# A minibinder against a cyanobacterial WD repeat-containing protein

The binder covers a mostly helical surface on a WD repeat-containing protein from Cyanophyceae. One part of this surface offers a tryptophan followed by a leucine, another offers a nonpolar patch of isoleucine, leucine and methionine, and polar and charged residues lie alongside both.

Target sequence, possibly one domain of the protein: MTSLSDSQDSTVSTALATKRLARAMMLTAGEFSLTLACCNSVTSQQQIVNLLRESSSADIKEILLPSSAETLYTTITTLLGDAQPEALIVRGLESVEGINQLIISTNLMRNEFRKNFNFPLVLWVNDEILCKLVWLAPDLKDWAASTIRFDAPNNVLIDQAPLSA

Starting binder, 89 residues: DRLFRRFARMSMEEMALLARNWYAFVEEMISGSSEDQEGVAAARAAMRAYGYDPDDLGDVRAFHRAMNRALQYFYENTDSEELLRLLRQ

In silico complex, binder last:
């Protein structure tokens, strides 16, 4: 009956999702946690990160993965060096040439995150990567309390997750 | 689990190859296409060889669960660095 502007609906949804992400990071400050942030637009990802930094006093570090990344944990530790952020945002999964191998190795190495990180970790994903996590990294995926969406889902195989262990 | 035990008796090289072919199968399932059609065919053939129907979602889920468990087994109980290297091939 009534119609709403798509741009107005998108703006409200982004603001609410950003608050949810900020809350997820705040609730686990000082401990490792995993949050998946699904956004199919790389430009929007940067805008949302900027909003998070403006709304938070936490020291948020951002890592953009090189396309040559082979394992997630080791790539992160190499890029962080001695830095001790209060939260870490990782972007660029969609550009990794060996993304399937990276996702599988992340699942295999998942305990390294719990052992060595004491801060929330946010992985920026798109729908394709999210589906791959469901199928290739189910144990890691189970650690994420929720997936926070910043756009309409493309849908295809997210609900066809393999059985949990 | 019969399937897990069969995977656990594979060589690391065989397990890694099965996993890489599974990547192609997952890609086909998610995106409707894969650049590695040979891998897709090999993954489907492997499922059939073990008595699992690659067109039955329940069978796909069972095969996936056993393979993921086996990969974790190899990672934790054999040469984890070599497994990761083989998975990148």
């Amino acid at each position: 009956m009534t119609s709403l502007s798509d741009s107005q609906d998108s703006t409200v949804s982004t603001a609410l999702a950003t608050k949810r992400l900020a809350r997820a990071m705040m609730l686990t400050a000082g401990e490792f946690s995993l949050t998946l942030a699904c956004c199919n637009s790389v430009t929007s990802q940067q805008q949302i990160v900027n909003l998070l930094r403006e709304s938070s006093s936490a020291d948020i570090k951002e890592i953009l993965l090189p396309s040559s990344a082979e394992t997630l944990y080791t790539t992160i530790t190499t890029l962080l060096g001695d830095a001790q952020p209060e939260a870490l945002i990782v972007r660029g999964l969609e550009s990794v040439e060996g993304i399937n191998q990276l996702i599988i190795s992340t699942n295999l190495m998942r305990n390294e995150f719990r052992k060595n990180f004491n801060f929330p970790l946010v992985l920026w994903v798109n729908d394709e990567i999210l589906c791959k996590l469901v199928w290739l990294a189910p144990d890691l995926k189970d650690w994420a309390a929720s997936t926070i969406r910043f756009d309409a889902p493309n849908n295809v195989l997210i609900d066809q997750a393999p059985l949990s262990a | 689990d019969r399937l897990f035990r069969r995977f656990a008796r594979m060589s690391m090289e065989e397990m890694a190859l099965l996993a890489r072919n599974w990547y192609a199968f997952v890609e086909e399932m998610i995106s409707g296409s894969s650049e590695d059609q040979e891998g897709v065919a090999a993954a489907r053939a492997a499922m059939r060889a073990y008595g699992y129907d690659p067109d039955d979602l329940g069978d796909v889920r069972a095969f996936h669960r056993a393979m993921n468990r086996a990969l974790q087994y190899f990672y934790e109980n054999t040469d984890s660095e070599e497994l990761l290297r083989l998975l990148r091939q």

All structures and outcomes here are computed rather than measured, so the effects on binding may not hold in reality.

At the start, binder helices 2 and 4 gather around target Trp135. Helix 4 continues across target Leu108 and Met109, and helix 5 meets target Gln101 and Ser105. Each variant adds one mutation to the current lead, the best design so far, and is compared with it.

## Helix 5 beside target Gln101 and Ser105

What does Leu84Phe do, where binder Leu84 rests against target Ser105?

Result: The ranking is about the same, and the starting design remains the lead. Phe84 keeps the Ser105 contact and also reaches target Met109, so a larger nonpolar side chain seems to fit without adding much.

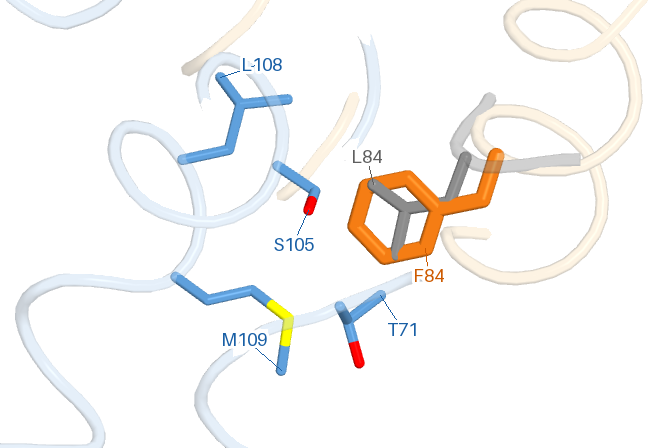
Leu84Phe, with the old side chain in gray, the new one in orange, and target Thr71, Ser105, Leu108 and Met109 in blue. Here and below, any dashes link polar atoms that lie close in one sampled model; the text follows the consensus of the predictions, so the two can differ.

How does Leu84Tyr fare, replacing the same leucine on target Ser105 with a hydroxyl-bearing ring?

Result: The calculation disfavors it. Tyr84 touches Ser105 but lacks phenylalanine's contact with Met109. Since the rings differ only by a hydroxyl, that polar group probably suits the site poorly.

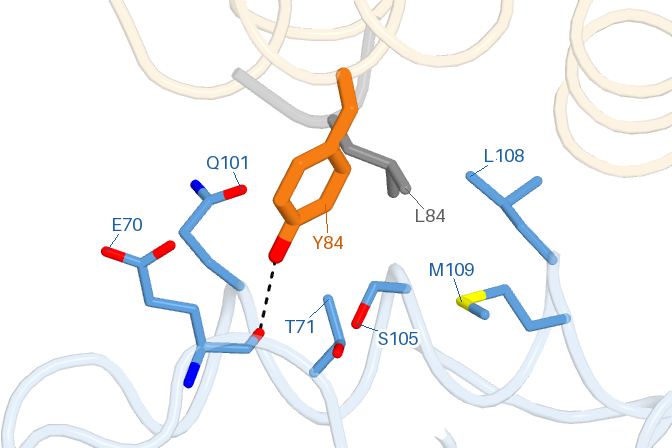
Leu84Tyr among target Glu70, Gln101, Ser105 and Met109.

Binder Leu87 only grazes target Gln101 and Leu108. What follows from Leu87Pro?

Result: This variant ranks worse. Pro87 retains just the faint Gln101 contact, although binder Arg85 gains a salt bridge to target Glu70. Lost nonpolar bulk may be the cause, and proline, with no backbone amide hydrogen, may also disturb the helix.

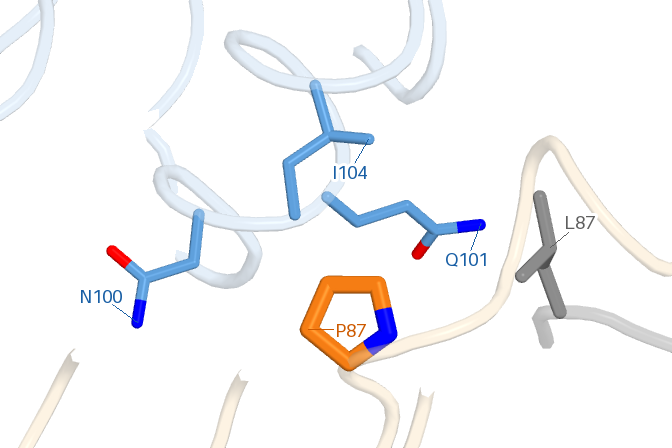
Leu87Pro near target Asn100, Gln101 and Ile104, with the old binder laid onto the new pose.

What if Leu87Ile changes the branching of that leucine, which lies lightly against target Gln101 and Leu108?

Result: There is no clear change in rank. Ile87 brushes both residues and target Ile104 as well, suggesting that a similarly sized hydrophobic side chain can do the same job.

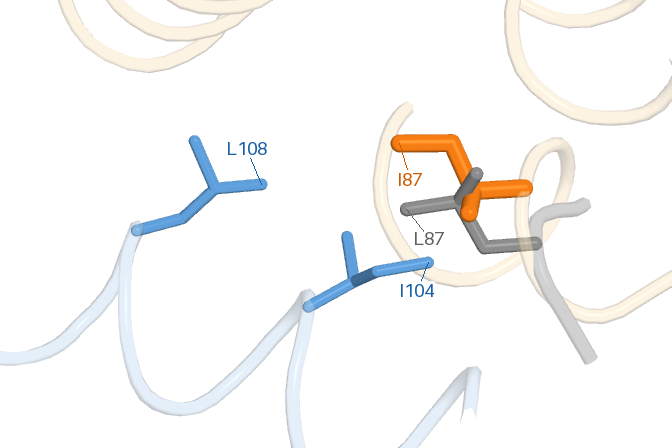
Leu87Ile beside target Ile104 and Leu108.

## Polar side chains facing target Arg110 and Gln101

Binder Gln72, on helix 4, lies against target Leu108 and Arg110, hydrogen bonding to Arg110 and to the Leu108 backbone. How does Gln72Trp compare?

Result: It ranks about level with the current lead. Trp72 leans on Arg110 and makes neither hydrogen bond. A broad ring against arginine may make up for the lost contacts.

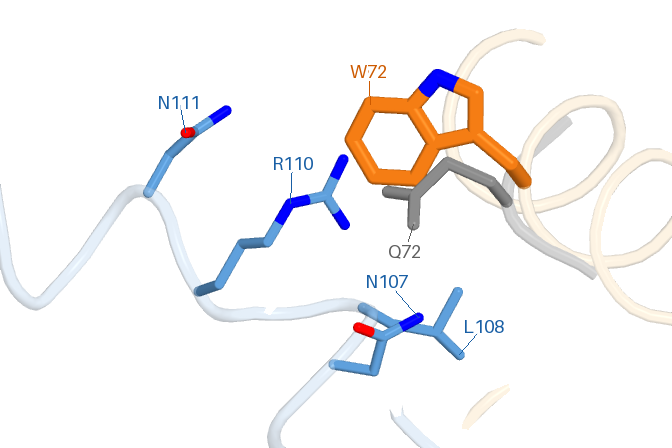
Gln72Trp with target Asn107, Leu108, Arg110 and Asn111.

What is the effect of Arg88Pro, given that binder Arg88 contacts target Gln101 from helix 5?

Result: The calculation has no real preference. Pro88 only skims target Gln101 and Ile104, and binder Val26 loses its contact with target Leu136. So near the end of the chain, proline probably has little helix to disrupt.

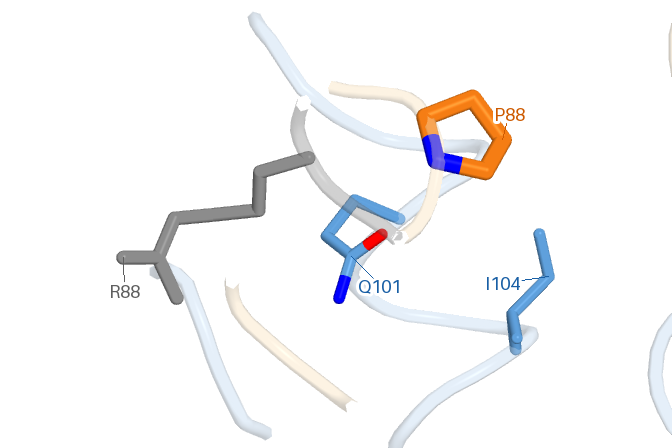
Arg88Pro near target Gln101 and Ile104, with the old binder superimposed on the new pose.

What happens when Gln72Tyr replaces the glutamine that hydrogen bonds to target Arg110 and the Leu108 backbone?

Result: The rank hardly moves. Tyr72 still lies against both residues but hydrogen bonds to target Asn111 instead. This position apparently accepts several ways of meeting the target.

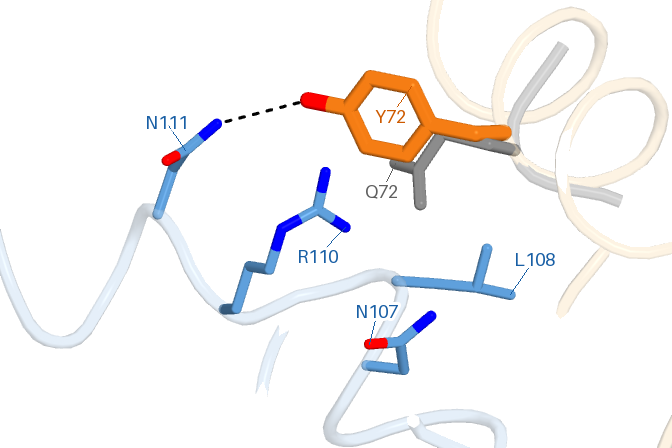
Gln72Tyr with target Asn107, Leu108, Arg110 and Asn111.

## Helices 4 and 5 near target Pro138 and Leu108

Binder Asn68 sits against target Pro138. Does Asn68Tyr alter the ranking?

Result: It is neither favored nor disfavored. Tyr68 keeps the Pro138 contact, touches target Leu136 and hydrogen bonds to that residue's backbone. The contacts do not explain why these additions bring no gain.

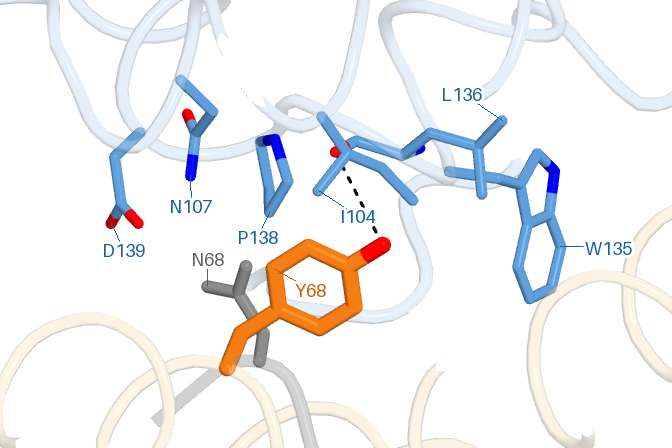
Asn68Tyr near target Trp135, Leu136, Pro138 and Asp139.

Binder Leu71, within helix 4, makes only glancing contact with target Leu108. What does Leu71Pro do?

Result: The variant ranks far worse, and the binder can no longer be placed reliably on the target. A likely reason is that proline distorts the helix carrying binder His64, Asn68, Gln72 and Tyr75, though losing leucine's own packing could also matter.

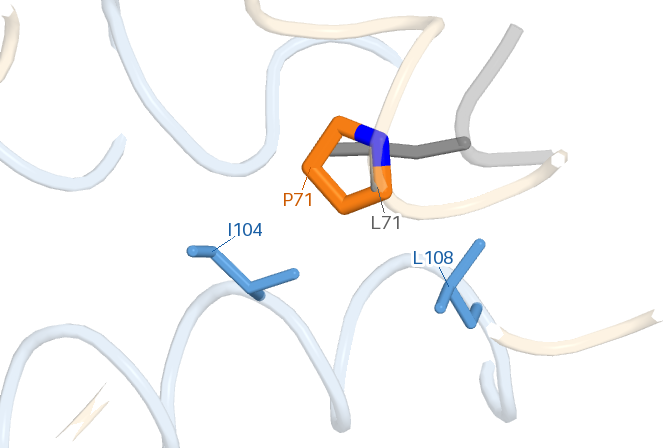
Leu71Pro with target Ile104 and Leu108.

How does Leu87Ala fare, shortening the helix 5 leucine that brushes target Gln101 and Leu108?

Result: It is disfavored by the calculation. Ala87 keeps only a slight contact with Gln101, and the binder shifts on the target. Alanine suits helices, so the results for alanine, proline and isoleucine together point to a need for nonpolar bulk.

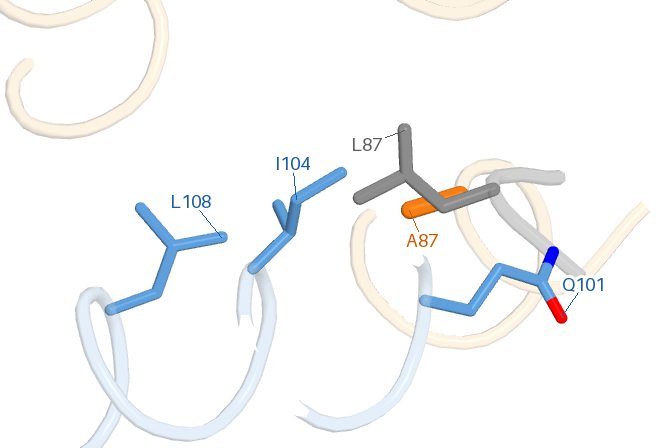
Leu87Ala beside target Gln101, Ile104 and Leu108.

## Helix 2 over target Trp135 and Ile104

Binder Met29 nestles against target Trp135. What comes of Met29Trp?

Result: It ranks worse than the current lead, which is still the starting design. No dependable arrangement of the complex emerges, so the new contacts are unknown. A rigid indole may crowd a space that flexible methionine can adapt to.

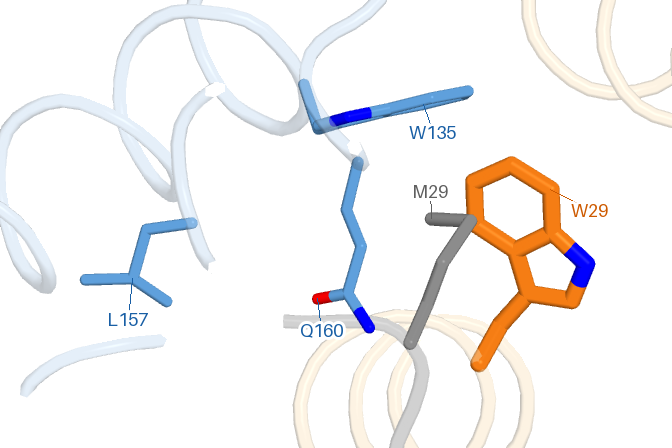
Met29Trp with target Trp135, Leu157 and Gln160.

Binder Tyr23 lies across target Ile104 and Leu136. What comes of Tyr23Thr?

Result: The calculation strongly favors it, and this variant becomes the current lead. Thr23 sits against target Asn100. Tyrosine may be too bulky here, with the smaller threonine letting helix 2 settle more comfortably, but the contacts alone do not account for so large a gain.

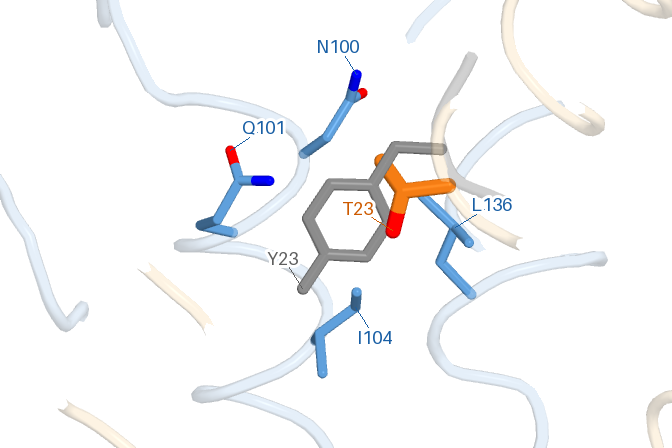
Tyr23Thr among target Asn100, Gln101, Ile104 and Leu136.

## Helix 5 along target Leu108 and Met109

With Thr23 in place, what does Leu83Phe do at a binder position that just reaches target Leu108?

Result: It ranks better, making Tyr23Thr + Leu83Phe the current lead. Phe83 still only grazes Leu108, while binder Ile30 regains a contact with target Trp135 seen in the starting design. The local contacts offer no explanation, though the ring might improve packing within the binder.

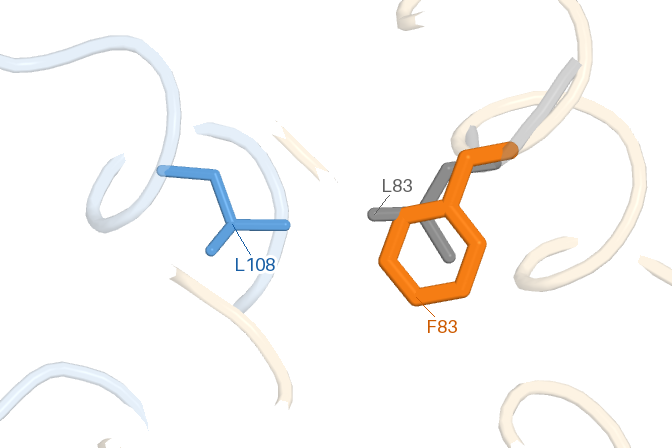
Leu83Phe beside target Leu108.

In this lead, binder Leu84 rests on both target Ser105 and Met109. How does Leu84Ser compare?

Result: It is strongly disfavored and is not carried forward. Ser84 has no consistent contact with the target, and binder Arg88 loses its packing against target Glu70 and Gln101. A small polar residue probably leaves this part of helix 5 without a hydrophobic anchor.

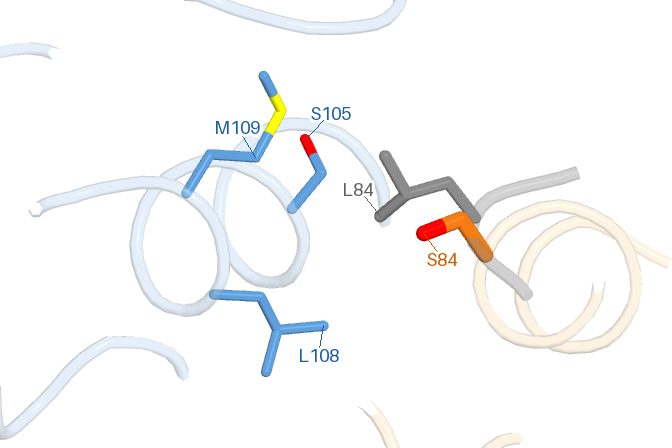
Leu84Ser with target Ser105, Leu108 and Met109.

## Helix 4 around target Trp135

Binder His64 presses against target Trp135 and hydrogen bonds to its backbone. What is the effect of His64Asn?

Result: The calculation favors the mutation, which joins the current lead. Asn64 makes the same kinds of contact with Trp135, so these do not explain the gain. Perhaps the compact amide supplies the hydrogen bond with less crowding than the ring.

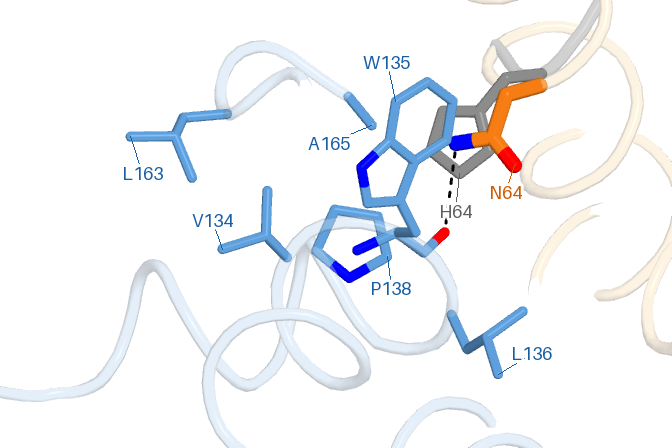
His64Asn near target Val134, Trp135, Leu136 and Pro138.

Binder Val60 also touches target Trp135. What happens when Val60Met lengthens that side chain?

Result: The ranking is essentially unchanged, so the current lead keeps valine. Met60 maintains the Trp135 contact while binder Ile30 loses its own, which may mean that the two compete for room around the ring.

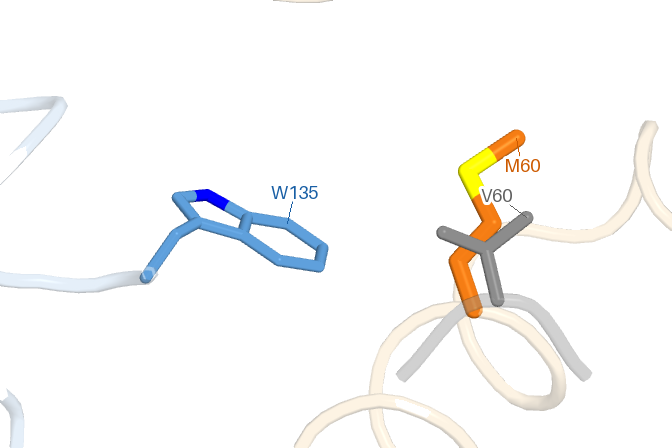
Val60Met beside target Trp135.

## The whole interface

The best design overall is Tyr23Thr + His64Asn + Leu83Phe. It ranks far better than the start, and its interface is predicted with confidence.

Final sequence: DRLFRRFARMSMEEMALLARNWTAFVEEMISGSSEDQEGVAAARAAMRAYGYDPDDLGDVRAFNRAMNRALQYFYENTDSEEFLRLLRQ

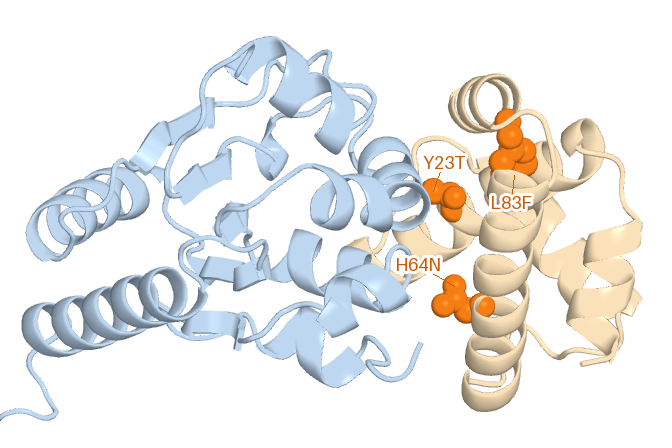
The final complex, with the target in pale blue, the binder in pale orange, and the side chains from Tyr23Thr + His64Asn + Leu83Phe as orange spheres.

The predictions favor a binder that surrounds target Trp135 with mostly aliphatic side chains. Binder Val26, Met29, Ile30, Leu57, Val60 and Arg61 lie against it, while Asn64 and Asn68 hydrogen bond to its backbone. A second area of contact places binder Gln72, Tyr75 and Leu84 over target Ser105, Leu108, Met109 and Arg110. In the modelled complex, salt bridges also join binder Glu27 to target Lys132 and binder Arg88 to target Glu70, although no variant isolates their worth.

Within the binder, the calculation prefers small threonine to tyrosine at position 23, asparagine to histidine at 64, and phenylalanine to leucine at 83. It favors sizeable nonpolar side chains on helix 5, with leucine or phenylalanine at 84 and leucine or isoleucine at 87. The larger residues tried at 60, 68 and 72 are tolerated but bring no advantage.

The predictions argue against serine or tyrosine at binder position 84, alanine at 87 and tryptophan at 29. They also favor keeping proline out of helical positions 71 and 87, even though the leucines there hardly reach the target.